The site on this Cyanovirin-N domain-containing protein from Marasmiineae posed a problem of mixed chemistry. Its strands and loops presented leucines, isoleucines and valines right beside glutamines and backbone polar groups, so a binder had to cover greasy surface without stranding groups that would otherwise hydrogen-bond to water.

The target sequence was: MKSTTTLLASILAFAVGAAVGDNCNVPLIYCGHSLIAKGKYQPQIDQCLFDNNHPTLDNGQSVLFGCIGGTNGVIQFLQDCGTGRCMDNGNGKNDTCF

The starting binder was this nanobody: EVQLVESGGGLVQPGGSLRLSCAASGGTSTNYVMGWFRQAPGKEREFVAAINGNSGSAAYADSVKGRFTISADNSKNTAYLQMNSLKPEDTAVYYCAKITVETGFDWGQGTLVTVSS

All the structures here were predicted, and the changes in binding were computed from them rather than measured. Numbering runs sequentially along each chain and follows no antibody scheme.

In the starting model, the first baseline, the binder's Val33 in CDR1 and Ile99 and Val101 in CDR3 converged on target Leu78. Phe105, also in CDR3, lay against target Pro27 and Leu28, while the framework residues Phe37, Phe47 and Trp107 between them covered target Val26 and Ile68. CDR2 supplied hydrogen bonds, from binder Asn52 to the backbone of target Phe77 and from binder Ser55 to the target's own Asn52.

The first step mutated the binder's isoleucine 99 to tyrosine, and left the baseline as much the better predicted binder. Isoleucine had rested on target Leu78, but with tyrosine the complex could not be modelled reliably. A rigid phenol ring may have been too large for the space, although there were no trustworthy new contacts to confirm that.

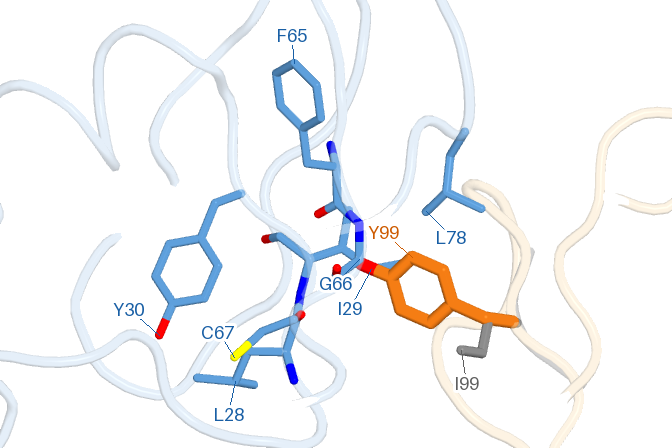
Isoleucine 99 to tyrosine, overlaid on the earlier pose, with the old side chain gray, the new one orange and target residues including Ile29, Phe65 and Leu78 blue. Each close-up shows one of several predicted models, with close polar atoms joined by dashes; the text counts only contacts that most of the models share.

Changing valine 33 to methionine in CDR1 weakened predicted binding. Valine had touched target Gln76 and Leu78; methionine kept Gln76 and reached Gly66, but let go of Leu78. A flexible chain lying against glycine was presumably a poor exchange for a compact branch against leucine.

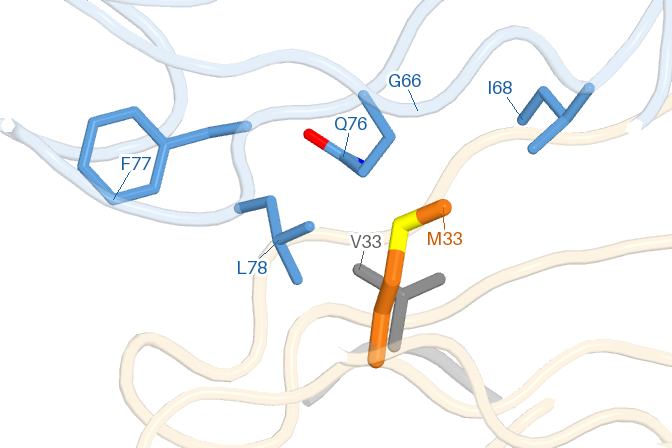
Valine 33 to methionine, with target Gly66, Gln76 and Leu78.

With phenylalanine 105 mutated to glutamate, the nanobody seemed in the model to bind far less strongly than the baseline. The CDR3 ring had covered target Pro27 and Leu28, and the variant had no dependable placement. The likely cost was bringing a charge onto a nonpolar patch that could not replace its lost water.

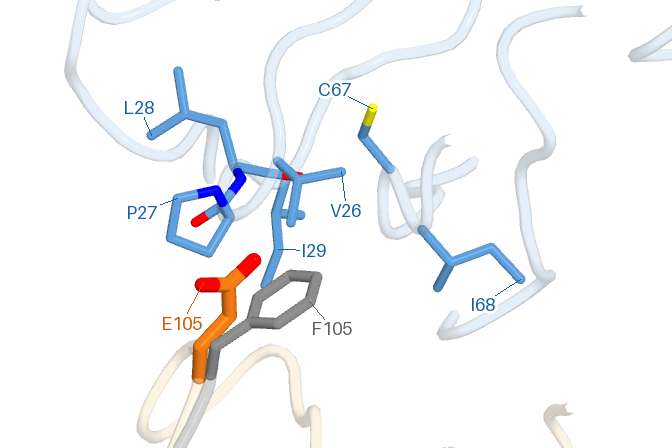
Phenylalanine 105 to glutamate, superimposed on the earlier pose beside target Pro27, Leu28 and Ile29.

The valine 101 to threonine variant probably bound about equally well, by the model's estimate, and the baseline stayed. Threonine, nearly the same shape as valine, preserved the CDR3 contacts with target Leu64, Leu78 and Gln79 and added a hydrogen bond to Gln79. That bond may only have repaid the cost of putting a hydroxyl among leucines.

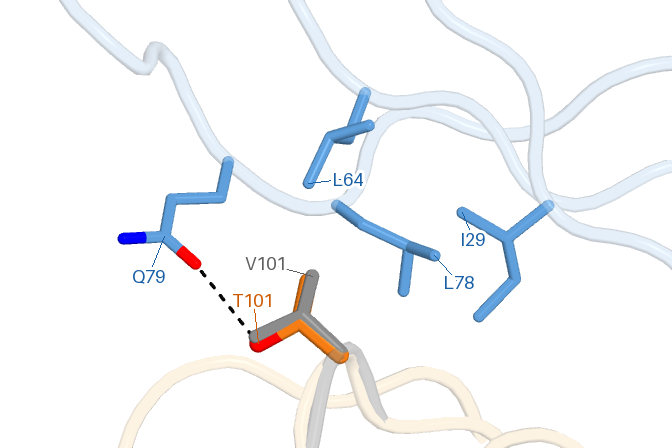
Valine 101 to threonine, with target Leu64, Leu78 and Gln79.

For phenylalanine 105 to aspartate, the model expected binding to fall steeply. No credible arrangement emerged to replace the ring's packing against target Pro27 and Leu28. Aspartate carries glutamate's charge on a shorter arm, so it plausibly suffered the same mismatch with even less hydrocarbon to offer.

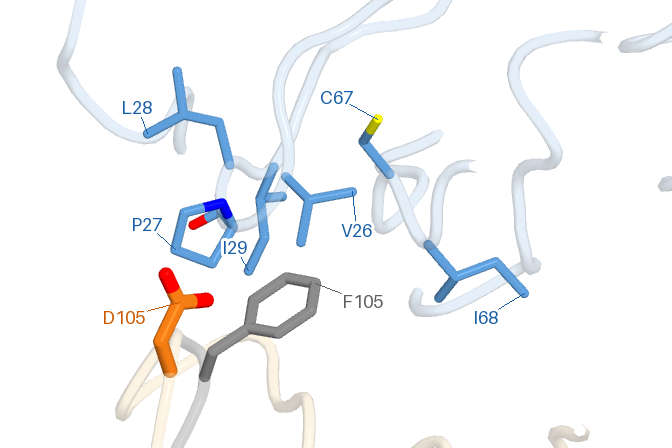
Phenylalanine 105 to aspartate, set on the earlier pose near target Val26, Pro27 and Leu28.

Mutating phenylalanine 105 to tyrosine left the baseline ahead in predicted binding. The ring still met target Pro27 and Leu28, the residue gained a hydrogen bond to the backbone of target Cys67, and binder Phe47 picked up target Gly69. These gains did not explain the decline. Stripping water from the new hydroxyl may have cost more than its bond returned.

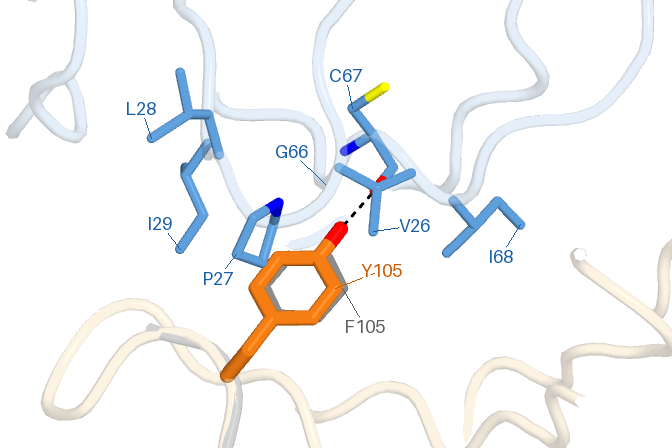
Phenylalanine 105 to tyrosine, with target Pro27, Leu28 and Cys67.

In CDR2, alanine 59 to histidine had no appreciable effect on computed binding, so alanine was retained. Its methyl group had only grazed target Val74 and Gln76, whereas histidine lay against both. More contact was evidently not enough, perhaps because partly burying a polar imidazole offset the packing.

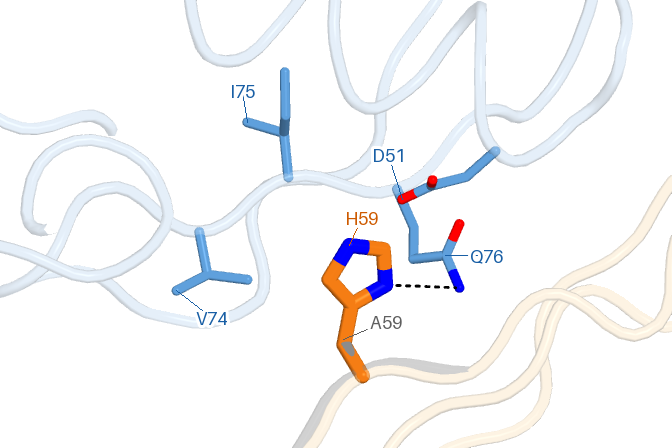
Alanine 59 to histidine near target Val74 and Gln76, with the old binder overlaid on the new pose.

The phenylalanine 105 to arginine variant appeared, in the prediction, to bind much more weakly than the baseline. As with the acids, the model could not settle on a complex. Both signs of charge had now fared badly, which suggested that target Pro27 and Leu28 called for a nonpolar cover such as the original ring.

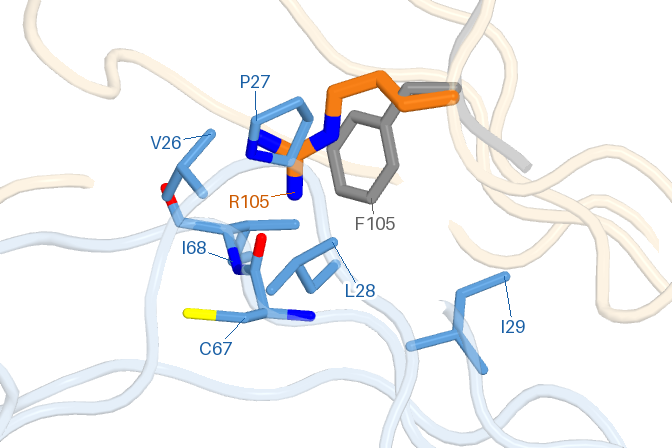
Phenylalanine 105 to arginine, placed on the earlier pose by target Pro27, Leu28 and Ile68.

The valine 33 to isoleucine variant probably bound better, according to the model, and became the baseline. Isoleucine kept target Gln76 and Leu78 and added Phe77, apparently because it extended valine by a carbon while preserving the branch at the beta carbon. Elsewhere, binder Asn31 gained a hydrogen bond to target Gln79, and binder Ile99 lost its contact with target Leu78.

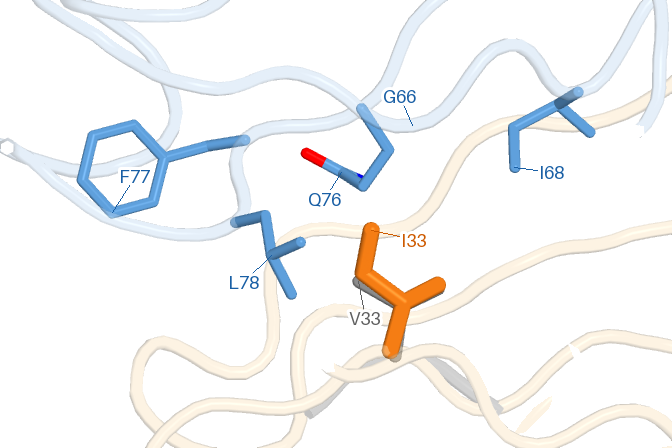
Valine 33 to isoleucine, with target Gln76, Phe77 and Leu78.

On this Ile33 background came asparagine 31 to threonine, for which binding was expected to fall. The CDR1 asparagine had hydrogen-bonded to target Gln79, while threonine merely brushed Leu78 and Gln79. Threonine can form hydrogen bonds too, but its hydroxyl sits closer to the backbone and probably lacked the amide's reach.

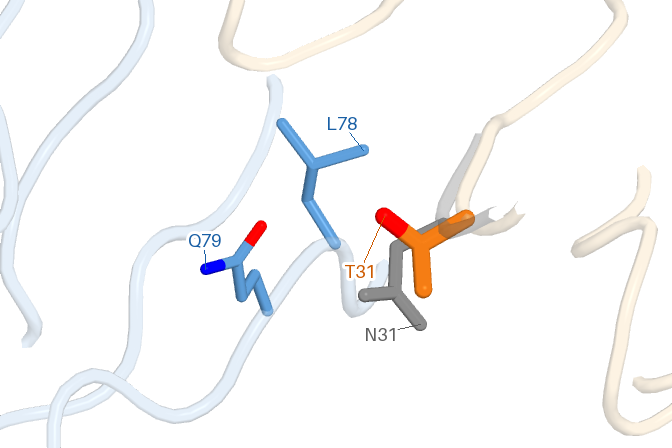
Asparagine 31 to threonine, with target Leu78 and Gln79.

After isoleucine 33 to leucine, the baseline remained the better predicted binder. Leucine held on to target Gln76 and Leu78 but missed Phe77. Because these side chains are isomers, the result pointed to shape: moving the branch one carbon outward seemed to spoil the fit against the strand.

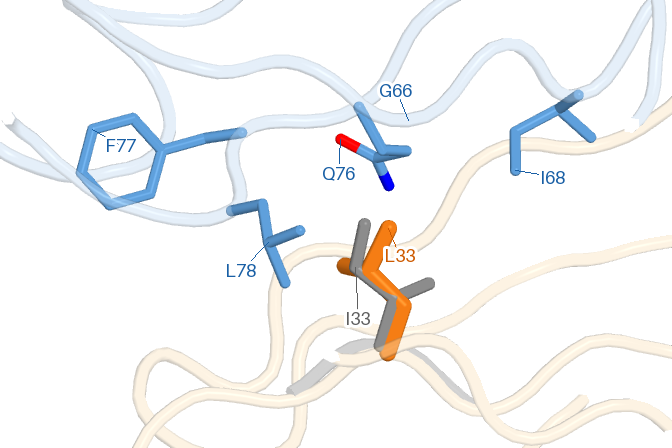
Isoleucine 33 to leucine, beside target Gln76, Phe77 and Leu78.

Changing isoleucine 33 to proline greatly weakened modelled binding. Where isoleucine had spanned target Gln76, Phe77 and Leu78, the variant gave no reliable structure to inspect. Proline restricts the backbone and removes its amide hydrogen, so it may have distorted the end of CDR1 as well as giving up the packing.

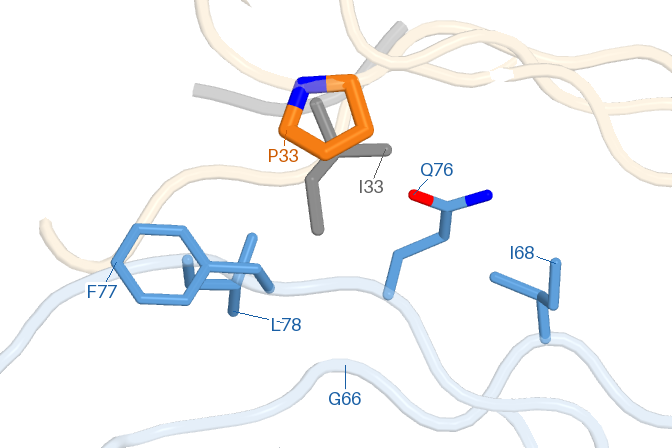
Isoleucine 33 to proline, shown with target Gln76, Phe77 and Leu78.

With serine 57 mutated to glycine in CDR2, computed binding seemed weaker than the baseline's. The backbone hydrogen bond to target Gln76 survived, but the packing against target Asp51 went with the side chain, and binder Asn31 lost its bond to target Gln79. Glycine's extra freedom may also have loosened the loop.

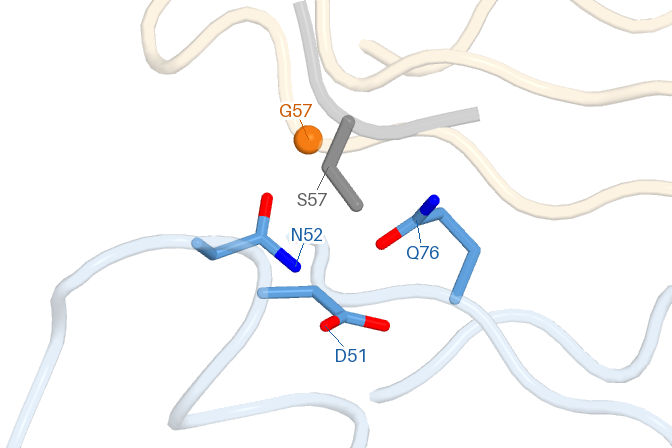
Serine 57 to glycine, with target Asp51, Asn52 and Gln76.

The serine 57 to leucine variant probably bound worse, going by the prediction. Leucine touched target Asp51 and Asn52 but lost the backbone bond to Gln76. Although binder Phe37 gained target Val26, binder Ile33, Phe47 and Ser55 lost their packing against target Phe77, Val74 and Asn52, respectively. Such scattered changes suggested that bulk at this polar spot had nudged the whole nanobody.

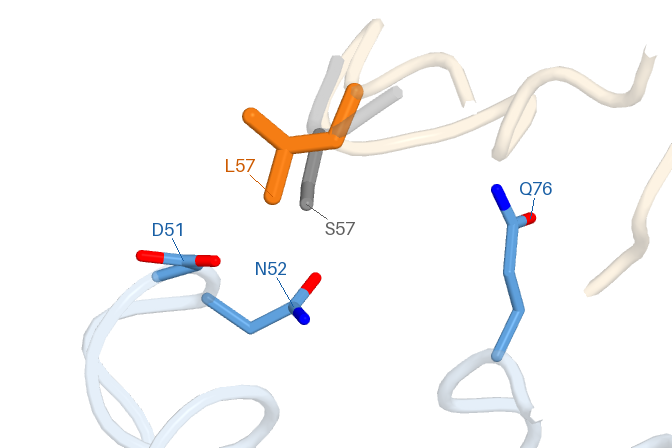
Serine 57 to leucine, beside target Asp51, Asn52 and Gln76.

For valine 101 to leucine, the model expected binding to drop. Both residues met target Leu64, Leu78 and Gln79, so the contacts offered no explanation. Since threonine had been tolerated, this CDR3 position may have preferred a small, beta-branched shape to a larger hydrophobic one.

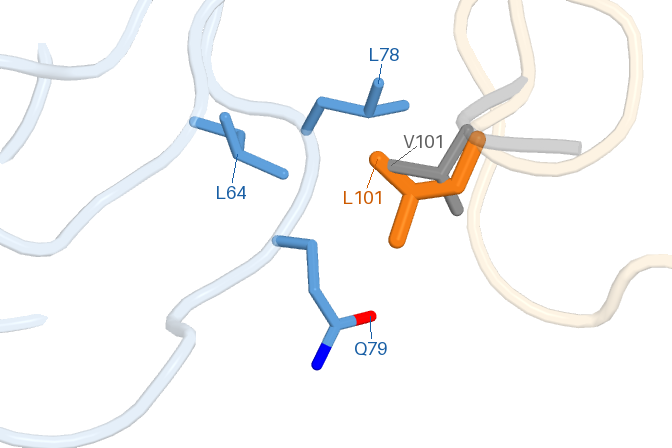
Valine 101 to leucine near target Leu64, Leu78 and Gln79, with the old binder superimposed on the new pose.

Taking isoleucine 99 to methionine left the baseline far ahead as a predicted binder. In the baseline, isoleucine lay against target Ile29; methionine kept that contact and also reached Pro27, Gly66 and Leu78. However, binder Asn31 lost its bond to target Gln79, binder Ile33 left target Phe77, and binder Phe105 left target Leu28. The longer chain seemed to have won its contacts at its neighbors' expense.

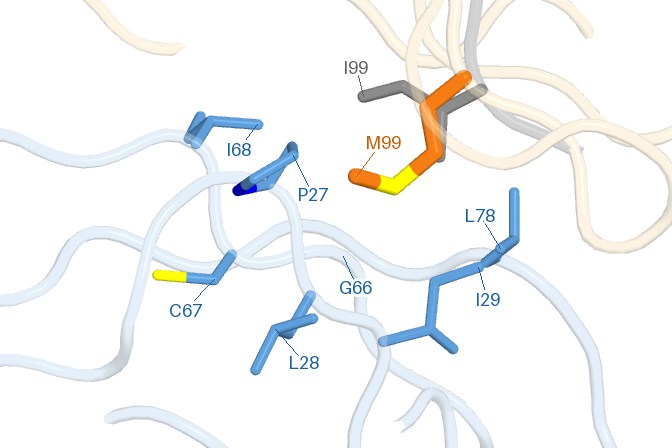
Isoleucine 99 to methionine, with target Pro27, Ile29, Gly66 and Leu78.

Mutating alanine 59 to valine greatly improved predicted binding, and this step was carried forward. Alanine had scarcely reached target Val74 and Gln76, whereas valine settled against Val74. Histidine had also reached that residue without benefit, albeit before Ile33 was in place, so the gain plausibly came from pairing a compact aliphatic group with another of its kind.

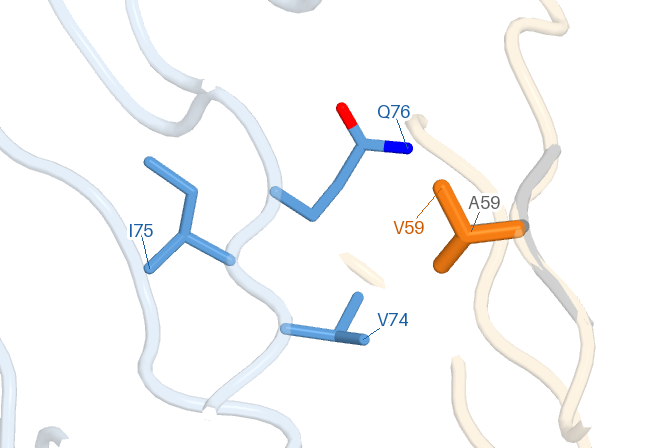
Alanine 59 to valine, with target Val74, Ile75 and Gln76.

The best design overall thus combined valine 33 to isoleucine with alanine 59 to valine. It was predicted to bind far better than the starting nanobody, and its interface was modelled with confidence.

Its sequence was: EVQLVESGGGLVQPGGSLRLSCAASGGTSTNYIMGWFRQAPGKEREFVAAINGNSGSAVYADSVKGRFTISADNSKNTAYLQMNSLKPEDTAVYYCAKITVETGFDWGQGTLVTVSS

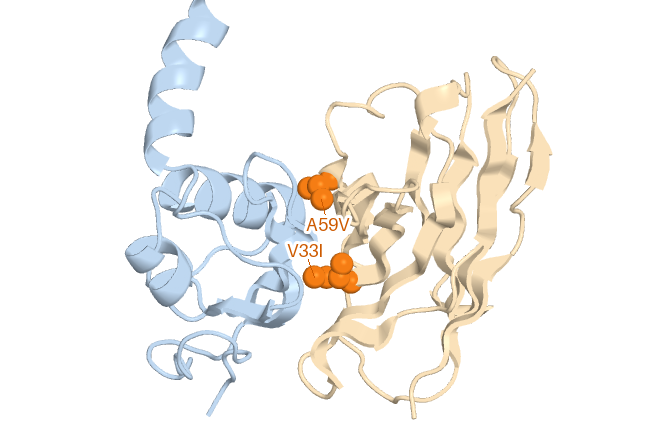
The final complex, with the target pale blue, the binder pale orange and the mutated side chains, Ile33 and Val59, as orange spheres.

Taken together, the predictions favored closely fitted, beta-branched side chains against the target's strands: binder Ile33 on Gln76, Phe77 and Leu78, binder Val59 on Val74, binder Ile99 on Ile29, and valine or threonine at binder position 101 on Leu64, Leu78 and Gln79. They preferred phenylalanine at 105 over target Pro27 and Leu28. The framework aromatics covering target Val26 and Ile68 were never varied, nor were the hydrogen-bonding binder residues Asn52 and Ser55. At the other polar contacts, the model favored binder Asn31 reaching target Gln79 and a small serine at 57 beside target Asp51 and Gln76.

The binder changes they argued against were a charge or an added hydroxyl at 105, longer or bulkier residues at 99 and 101, methionine, leucine or proline at 33, threonine at 31, and either glycine or leucine at 57. Extra contacts alone were a poor guide, and the predicted gains came from adding just a carbon or two where the target appeared to have room.